Reading a Mixed Surface: A Minibinder on a DUF4265 Domain

The site we look at today poses a chemical problem: it is greasy and charged at once. Our target is a DUF4265 domain-containing protein from Alteromonadales. Its strands offer a nonpolar patch that includes Val79, Ile80 and Leu111, with Tyr140 alongside. Around that patch sit acids, among them Glu18, Asp108, Glu133 and Glu144, and also two arginines, Arg15 and Arg146. A binder has to bury grease in the middle and match charge at the rim.

Everything here, structures and outcomes alike, is computed; nothing has been measured at the bench.

The target sequence: MSEENLTKIHLDLPRNEEVGGESFWAEDLGENLYRMRNTPFHAYGINFYDIVLAKPESDDLKPSILKVHEYCGHKTLRVIFLNQASAQERASLLSQLNQFKAYHENADGTLFAIDVEPEGDYGEVCNWLYRWENEGILSYETCEAREGLGFDGE

The starting binder, 70 residues long: MALSRRDRFAVLVSAQLAAAAGRDVVLLELPDVEPEPFDVDGVRVTPVFRNEAGNPVFRLEPTEEWRRLR

Here is the predicted structure of the unmutated complex.
């Protein structure tokens, strides 16, 4: 087991009045570089294992992400469940995606984030999510950067 | 015109977060959406104003149906 020396880093989310920012666990790589060690629930254009540049706005604050330094090939999807099921049943459903090297994280039993490894079958993950969406079980989104800026247009 | 996947998802997540916090109403900026009322899976969405960037801002109201389905 590798227990990393993880620290919290932060990203402001200016377009969402319900979520002013999002914090992430990350490995400190030195020189203000950090490797993402959890899958974003709200941010766009940043994925698990990506390396970001982040600096604190003052000495006692968490580093704030300024940009993606290196994309490492992971992709992110997010799911919000619409059905009347337990969090365990919802997680069990999403665990079927493990066959495509896609692994979920649970935010609150209703919102989940999905990390797809670079070797994973992102297309099949999308096909399965689309089918479940058509069945009324959930809604999903893809999380690529909008307009090529890496932070939803920033 | 159909709501984009990303905009539909933003509505649903914002409604979920507001409901979890015990709030009845939340505001959400949807830049590429016509300022007209619509519904998303039990969330009533109504235009309220345009912000300084000129983008429409909507009020999201989770309905009783939304809460019963959760």
């Amino acid at each position: 087991m590798s227990e990393e020396n993880l620290t919290k880093i932060h990203l402001d989310l200016p377009r969402n009045e319900e979520v002013g920012g999002e914090s992430f666990w990350a490995e400190d790589l030195g020189e203000n570089l950090y490797r993402m060690r959890n899958t974003p629930f709200h941010a766009y254009g940043i994925n698990f294992y990506d390396i970001v540049l982040a600096k604190p706005e003052s000495d006692d604050l968490k580093p704030s992400i300024l940009k993606v330094h290196e994309y490492c090939g992971h992709k992110t999807l997010r799911v919000i469940f619409l059905n009347q099921a337990s969090a365990q049943e919802r997680a069990s459903l999403l665990s079927q995606l493990n066959q495509f090297k896609a692994y979920h994280e649970n935010a609150d039993g209703t919102l989940f984030a999905i990390d797809v490894e670079p070797e994973g079958d992102y297309g099949e993950v999308c096909n399965w999510l689309y089918r479940w969406e058509n069945e009324g079980i959930l809604s999903y989104e893809t999380c690529e950067a909008r307009e090529g800026l890496g932070f939803d247009g920033e | 015109m159909a709501l984009s996947r990303r905009d539909r998802f933003a509505v649903l997540v914002s409604a979920q977060l507001a409901a979890a916090a015990g709030r009845d109403v939340v505001l959400l900026e949807l830049p590429d959406v016509e300022p007209e009322p619509f519904d998303v899976d039990g969330v009533r969405v109504t235009p309220v104003f345009r912000n300084e960037a000129g983008n429409p801002v909507f009020r999201l109201e989770p309905t009783e149906e939304w809460r019963r389905l959760r």

In the starting model, the binder's first helix does most of the work. Phe9 lies over the nonpolar patch, touching Arg78, Val79, Ile80, Leu111, Ser139, Tyr140 and Glu141 of the target. Leu12 covers Ile80 and Leu82. Arg5 pairs with Glu133, and Arg6 reaches the backbone of Thr142 and Glu144. Further out, binder Arg23 pairs with Glu18 and binder Asp32 with Arg146. This design is our first reference, and each round introduces two mutations together.

Round 1. The mutations are Arg8Lys and Arg23Lys. In the reference, Arg8, on the first helix, only grazes target Ser139, while Arg23, in a loop, forms a salt bridge with Glu18. The pair in the binder, when compared with the reference, produces equivalent predicted binding, so the reference stays. Lys23 keeps the salt bridge, probably because lysine carries the same positive charge. Elsewhere, Arg5 loses its hydrogen bond to the backbone of Tyr140, and Gln16 loses its contact with Ile80, while Asp41 gains one with Leu82.

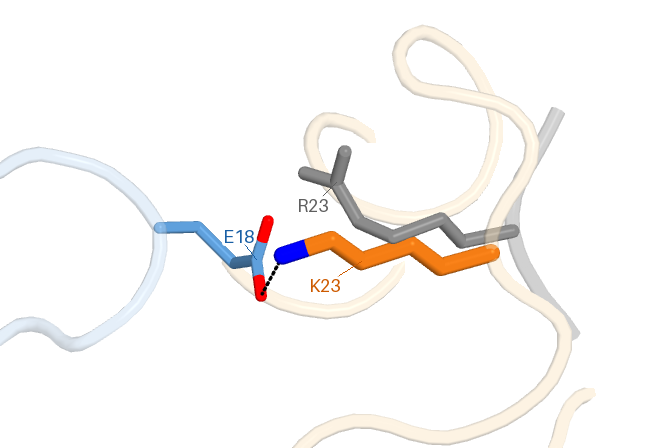
Arg23Lys beside target Glu18, with the old side chain in gray, the new one in orange and the target residue in blue. Throughout, dashed lines are the polar contacts of just the one model drawn; the text goes by what most predictions agree on, which may be fewer bonds.

Round 2. Now Arg6Trp and Phe9Trp, both on the first helix. Arg6 rests on target Tyr44 and hydrogen-bonds to the backbone of Thr142 and Glu144, though it also sits near the like-charged Arg146. Phe9 covers the nonpolar patch. The effect of the pair on modelled target engagement: greatly reduced relative to the reference, which stays. The model finds no trustworthy placement for this variant, so there are no new contacts to read. One plausible reason is size, since tryptophan is bulkier than the phenylalanine that already fills the patch.

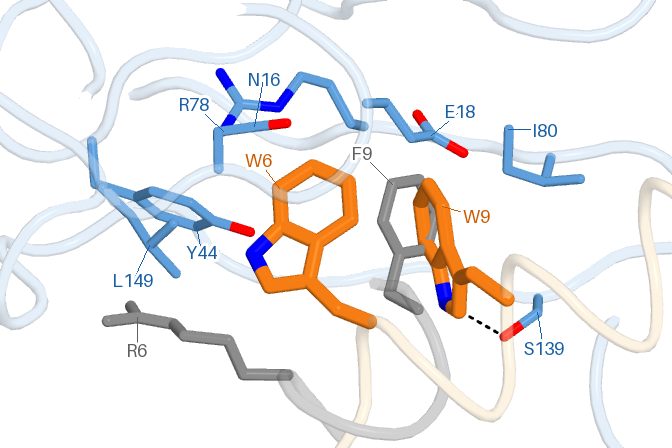
Arg6Trp and Phe9Trp, drawn with target residues including Tyr44, Arg78, Ile80 and Ser139.

Round 3. The mutations are Arg5Met and Asp32Glu. Arg5 pairs with target Glu133, hydrogen-bonds to the backbone of Tyr140 and lies against Tyr140 and Glu141. Asp32, in a loop, pairs with Arg146. The double variant is scored against the reference, and its predicted binding is judged far worse. Nothing is carried forward, and again the variant has no dependable pose. Glutamate keeps the charge of aspartate, whereas methionine cannot pair with Glu133, so the loss of charge at position 5 is the likelier problem, though the round does not separate the two.

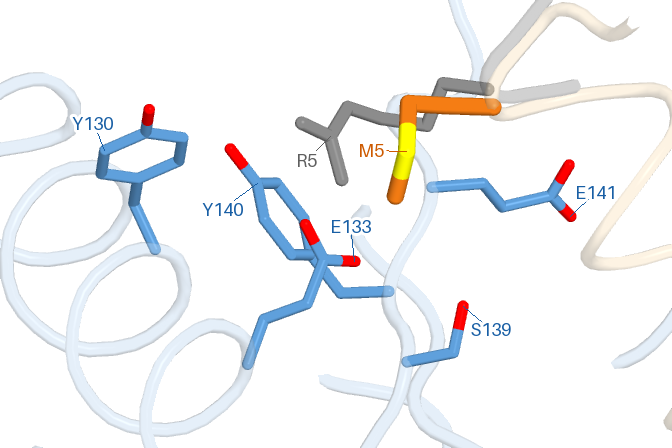
Arg5Met, laid onto the earlier design's pose, near target Glu133, Tyr140 and Glu141.

Round 4. Here come Arg6Asp and Leu12Lys. Arg6 has the contacts we met in Round 2, with Tyr44, Thr142 and Glu144, and Leu12 covers target Ile80 and Leu82. Introduced into the reference, the pair produces a large loss in predicted binding, and the reference stands. No reliable contacts emerge for either new residue. A likely reason is charge in the wrong places: an acid now faces Glu144, and a lysine faces a nonpolar surface.

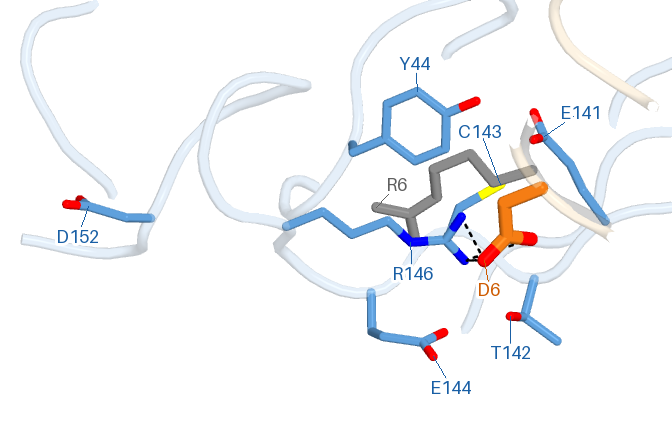
Arg6Asp, with target residues including Tyr44, Thr142, Glu144 and Arg146.

Round 5. The mutations are Arg5Ile and Phe9Ser. Arg5 is the partner of target Glu133, and Phe9 is the aromatic cover over Val79, Ile80 and Leu111. For this pair, predicted binding is much lower, and the reference does not move. The model cannot place the variant with confidence. Serine is small and polar, so it probably leaves the patch uncovered, while isoleucine gives up the charge that Glu133 pairs with. Either change could be responsible.

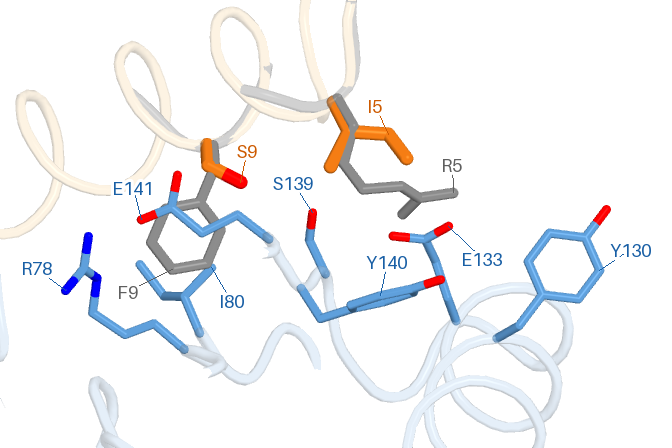
Arg5Ile and Phe9Ser, laid onto the earlier design's pose, near target Ile80, Glu133 and Tyr140.

Round 6. The same two positions return, as Arg5Asp and Phe9Tyr. The old contacts are unchanged: Arg5 with Glu133, Tyr140 and Glu141, and Phe9 across the nonpolar patch. Introducing the pair into the binder is predicted to decrease its affinity for the target sharply, so both mutations are dropped. No pose is secure enough to interpret. Aspartate at position 5 likely repels Glu133, but the tyrosine may contribute as well.

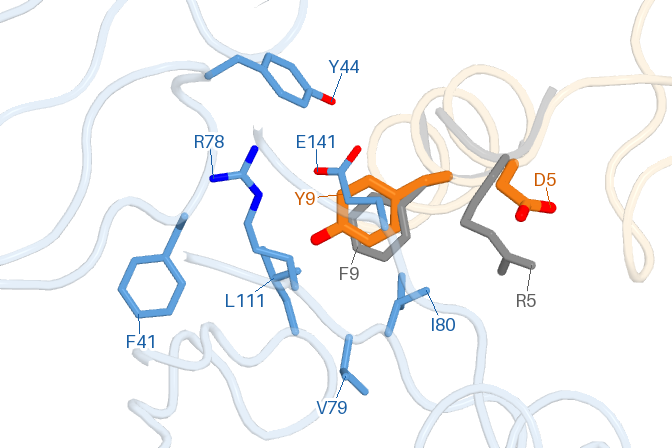
Arg5Asp and Phe9Tyr, laid onto the earlier design's pose, with target residues including Arg78, Ile80, Leu111 and Glu141.

Round 7. We move to the binder's first strand with Leu27Gln and Leu28Val. Leu27 brushes target Glu17, and Leu28 brushes Arg15. The pair in the binder, when compared with the reference, gives equivalent modelled binding, and the reference is kept. Gln27 still brushes Glu17, Val28 has no lasting contact, and Arg8 picks up a hydrogen bond to Ser139. These leucines touch little to begin with, which probably explains why the swap matters little.

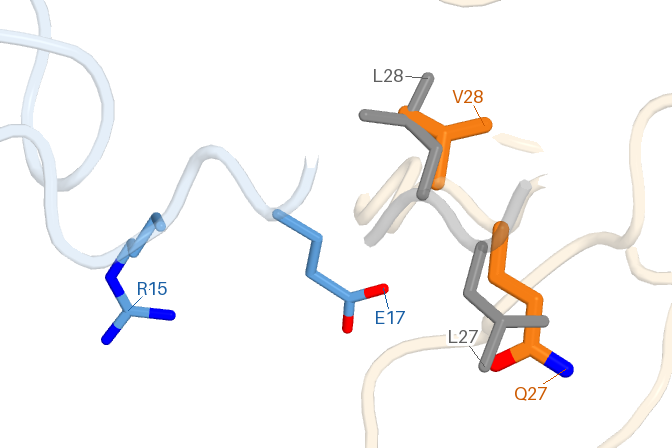
Leu27Gln and Leu28Val near target Arg15 and Glu17.

Round 8. The mutations are Val13His, on the first helix, and Arg70Val, at the end of the chain. Val13 lightly touches target His42, Ile80 and Leu111, and Arg70 lightly touches Thr110. The effect on predicted engagement: greatly reduced relative to the reference, which remains in place. The variant has no credible pose. Histidine is more polar than valine and may suit Ile80 and Leu111 poorly, but contacts this light do not really account for so large a loss.

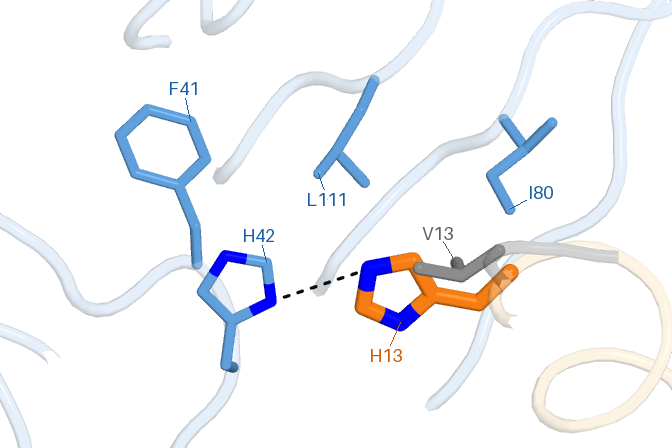
Val13His near target Phe41, His42, Ile80 and Leu111.

Round 9. Phe9Tyr comes back, this time with Leu69Ile. Phe9 covers the patch as before, and Leu69, on the second helix, grazes target Leu82, Asn83 and Gln84. This variant is scored against the reference, and its computed binding is judged far worse. The reference holds, and no new contacts can be trusted. Tyrosine differs from phenylalanine by one hydroxyl, so the added polarity over a nonpolar patch is a reasonable suspect. Leu69Ile is a milder change, but it is not cleared.

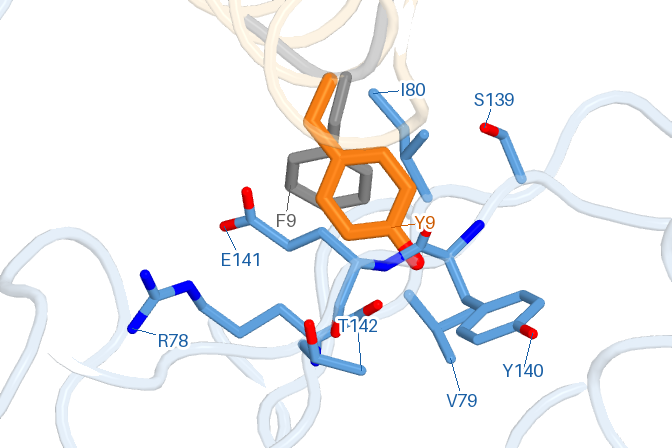
Phe9Tyr, laid onto the earlier design's pose, with target residues including Val79, Ile80 and Tyr140.

Round 10. The mutations are Ala20Glu, late in the first helix, and Phe49Tyr, on the third strand. Neither old residue has a steady contact with the target. Introduced into the reference, the pair produces a gain in predicted binding, so both mutations are carried forward in a new reference. Glu20 now lies against target Asp108, a like charge that should not help by itself, and Tyr49 still touches nothing. Arg8, meanwhile, gains a salt bridge with Glu133 and a hydrogen bond to Ser139. That extra charge pairing may contribute, but how the two mutations bring it about is unclear.

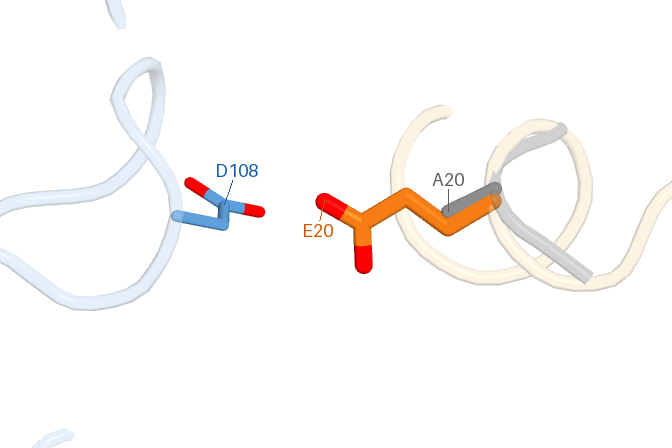
Ala20Glu beside target Asp108.

Round 11. On the new reference come Arg5Val and Leu12Tyr. Arg5 still pairs with target Glu133, and Leu12 still covers Ile80 and Leu82. For this pair, predicted binding is much lower, and the reference from Round 10 stays. The pose is too uncertain to describe. Valine, like the other replacements seen at position 5, lacks the positive charge for Glu133. The larger tyrosine at 12 could also be at fault.

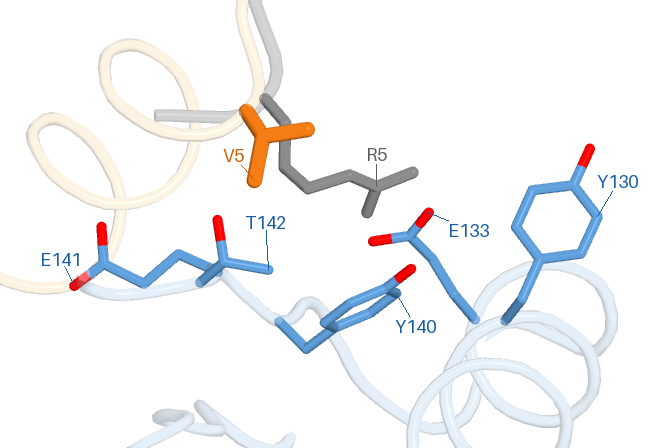
Arg5Val, laid onto the earlier design's pose, near target Glu133, Tyr140 and Glu141.

Round 12. The mutations are Phe9Met and Asp41Arg. Phe9 has its usual broad contact, and Asp41, in a loop, grazes target Leu82. Introducing the pair is predicted to decrease affinity for the target by a wide margin, and neither mutation is kept. Once more there is no firm pose. Methionine is nonpolar but not aromatic, so greasiness alone may not satisfy this patch. The charge reversal at 41 leaves some doubt.

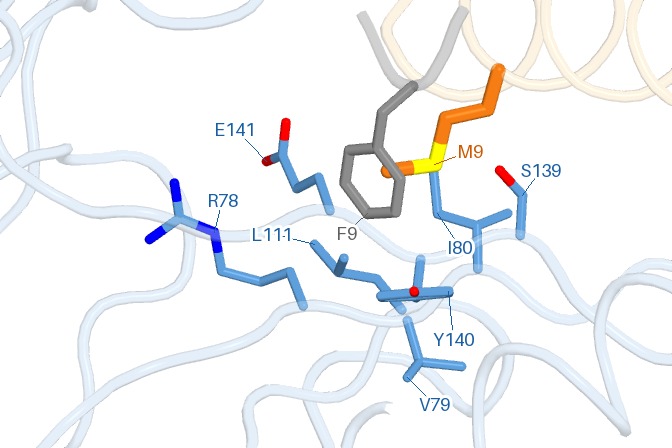
Phe9Met with target residues including Arg78, Ile80, Leu111 and Tyr140.

Round 13. Next are Val26Ser, on the first strand, and Asp41Glu. Val26 lies against target Glu18, and Asp41 grazes Leu82. The pair in the binder, when compared with the reference, produces tighter predicted binding, and both mutations move into the reference. Ser26 keeps its contact with Glu18, and Glu41 now rests more fully on Leu82. A polar serine may suit an acidic neighbor better than valine does, but the round cannot divide the credit.

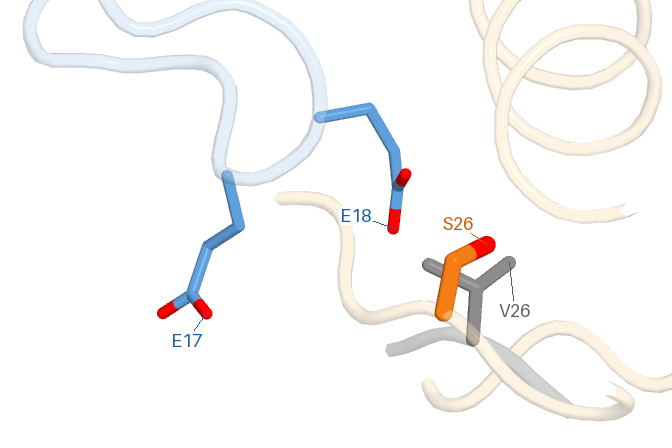
Val26Ser near target Glu17 and Glu18.

Round 14. The mutations are Pro62Arg, on the fourth strand, and Leu69Ala, on the second helix. Pro62 has no steady contact with the target, and Leu69 grazes Leu82 and Asn83. The effect on modelled engagement: improved relative to the reference, so both mutations are carried forward. Arg62 still touches nothing, and Ala69 makes the same light contacts, now with Gln84 too. The contacts do not explain this gain.

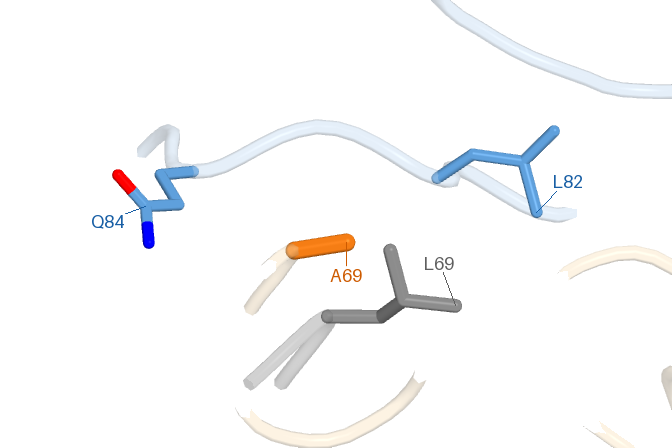
Leu69Ala near target Leu82 and Gln84.

Round 15. Position 6 returns with Arg6Val, alongside Ser26Asn. In the current reference Arg6 also forms a salt bridge with target Glu144, besides its backbone hydrogen bonds and its contact with Tyr44. Ser26 lies against Glu18. This variant is scored against the reference, and its predicted binding is judged far worse, so the reference stays. This time the new contacts can be read: Val6 touches Tyr44 and Arg146 but has lost the polar links, and Asn26 only skims Glu18. Asp7 gains a salt bridge with Arg15, which evidently does not compensate. The missing charge at position 6 is the likeliest reason.

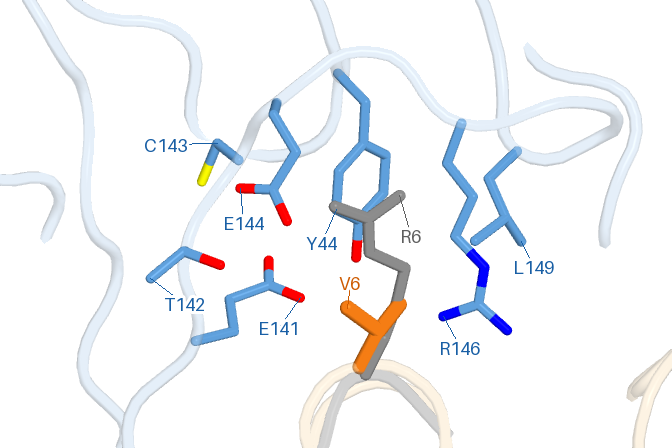
Arg6Val, with target residues including Tyr44, Thr142, Glu144 and Arg146.

Round 16. The mutations are Glu29Asp and Arg70Leu. Glu29, on the first strand, brushes target Arg15, and Arg70 rests on Leu82. Introduced into the reference, the pair produces a large loss in predicted binding, and it is set aside. Asp29 still brushes Arg15, Leu70 touches Leu82 only lightly, and Glu20 loses its contact with Asp108. These shifts look too small to explain the size of the drop.

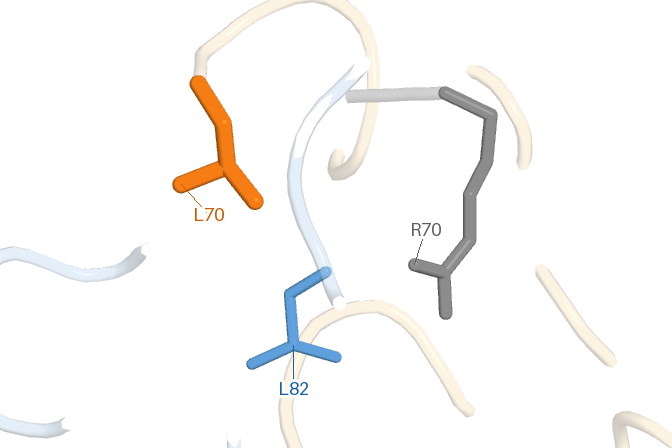
Arg70Leu near target Leu82, with the old binder laid onto the new pose.

Round 17. Now Ser14Gly, on the first helix, and Ala69Arg, on the second. Ser14 skims target Glu18, and Ala69 skims Leu82, Asn83 and Gln84. For this pair, predicted binding is lower, a plain loss rather than a large one, and the reference stays. Both new residues keep the same light contacts, while Gln16 gains a hydrogen bond to Asp108 and Ser26 one to Glu18. So the contacts do not explain the loss; glycine's flexibility within a helix is one possible cause.

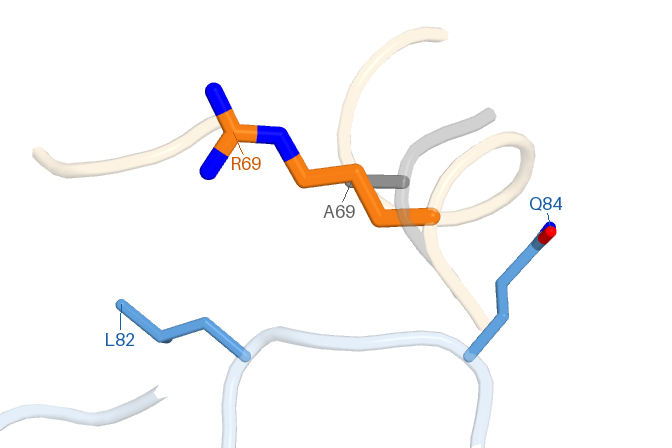
Ala69Arg near target Leu82 and Gln84.

Round 18. The mutations are Arg8His and Pro31Glu. Arg8 lightly touches target Leu82 and Ser139, and Pro31, in a loop, lightly touches Arg15. Introducing the pair is predicted to decrease affinity for the target sharply, and the reference is unchanged. The variant has no dependable pose, and the light contacts of the old residues offer no clear reason.

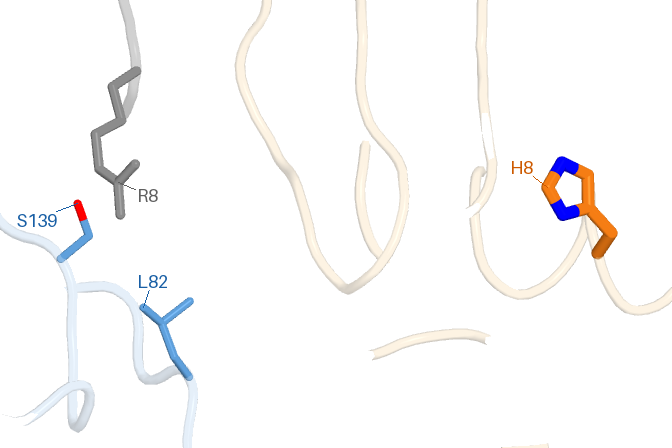
Arg8His, laid onto the earlier design's pose, near target Leu82 and Ser139.

The best design overall is therefore the one that emerges from Round 14. It carries Ala20Glu, Val26Ser, Asp41Glu, Phe49Tyr, Pro62Arg and Leu69Ala, and it is predicted to bind far better than the start. The core contacts of Arg5, Arg6, Phe9 and Leu12 are all still there.

The final sequence: MALSRRDRFAVLVSAQLAAEAGRDVSLLELPDVEPEPFDVEGVRVTPVYRNEAGNPVFRLERTEEWRRAR

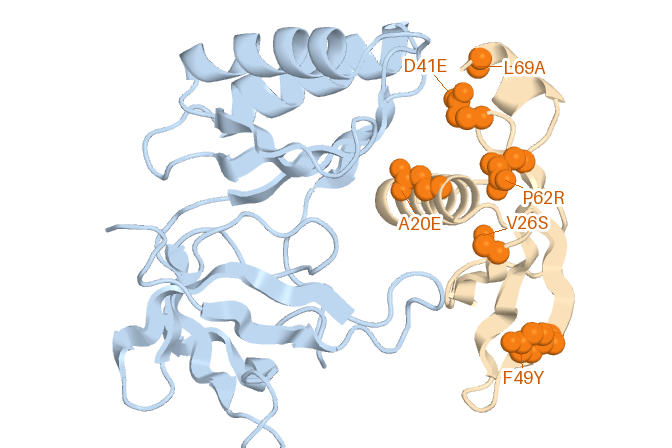
The whole final complex, with the target in pale blue, the binder in pale orange and the side chains that differ from the start as orange spheres.

So what does this target want from a binder? The predictions favor a first helix with a greasy center and positive charge at its edge. At position 9 they favor phenylalanine: tryptophan, serine, tyrosine and methionine all come with large predicted losses. At position 5 they favor arginine, facing Glu133; methionine, isoleucine, aspartate and valine all fare badly. Arginine is also favored at position 6, near Glu144, over tryptophan, aspartate and valine. Leucine at 12 suits Ile80 and Leu82, and neither lysine nor tyrosine does well there. These mutations always arrive in pairs, so the case rests on repetition, not on isolated proof.

Around that core there is more freedom. A positive charge at 23, arginine or lysine, can pair with Glu18. Serine at 26, glutamate at 41 and alanine at 69 all belong to predicted gains, though their separate shares are unknown. Arginine at 70 looks worth keeping, since both rounds that replace it lose heavily, for reasons the contacts leave open. What the predictions advise against is removing the positive charge that faces Glu133 and Glu144, or putting polar, oversized or non-aromatic side chains where Phe9 covers the patch.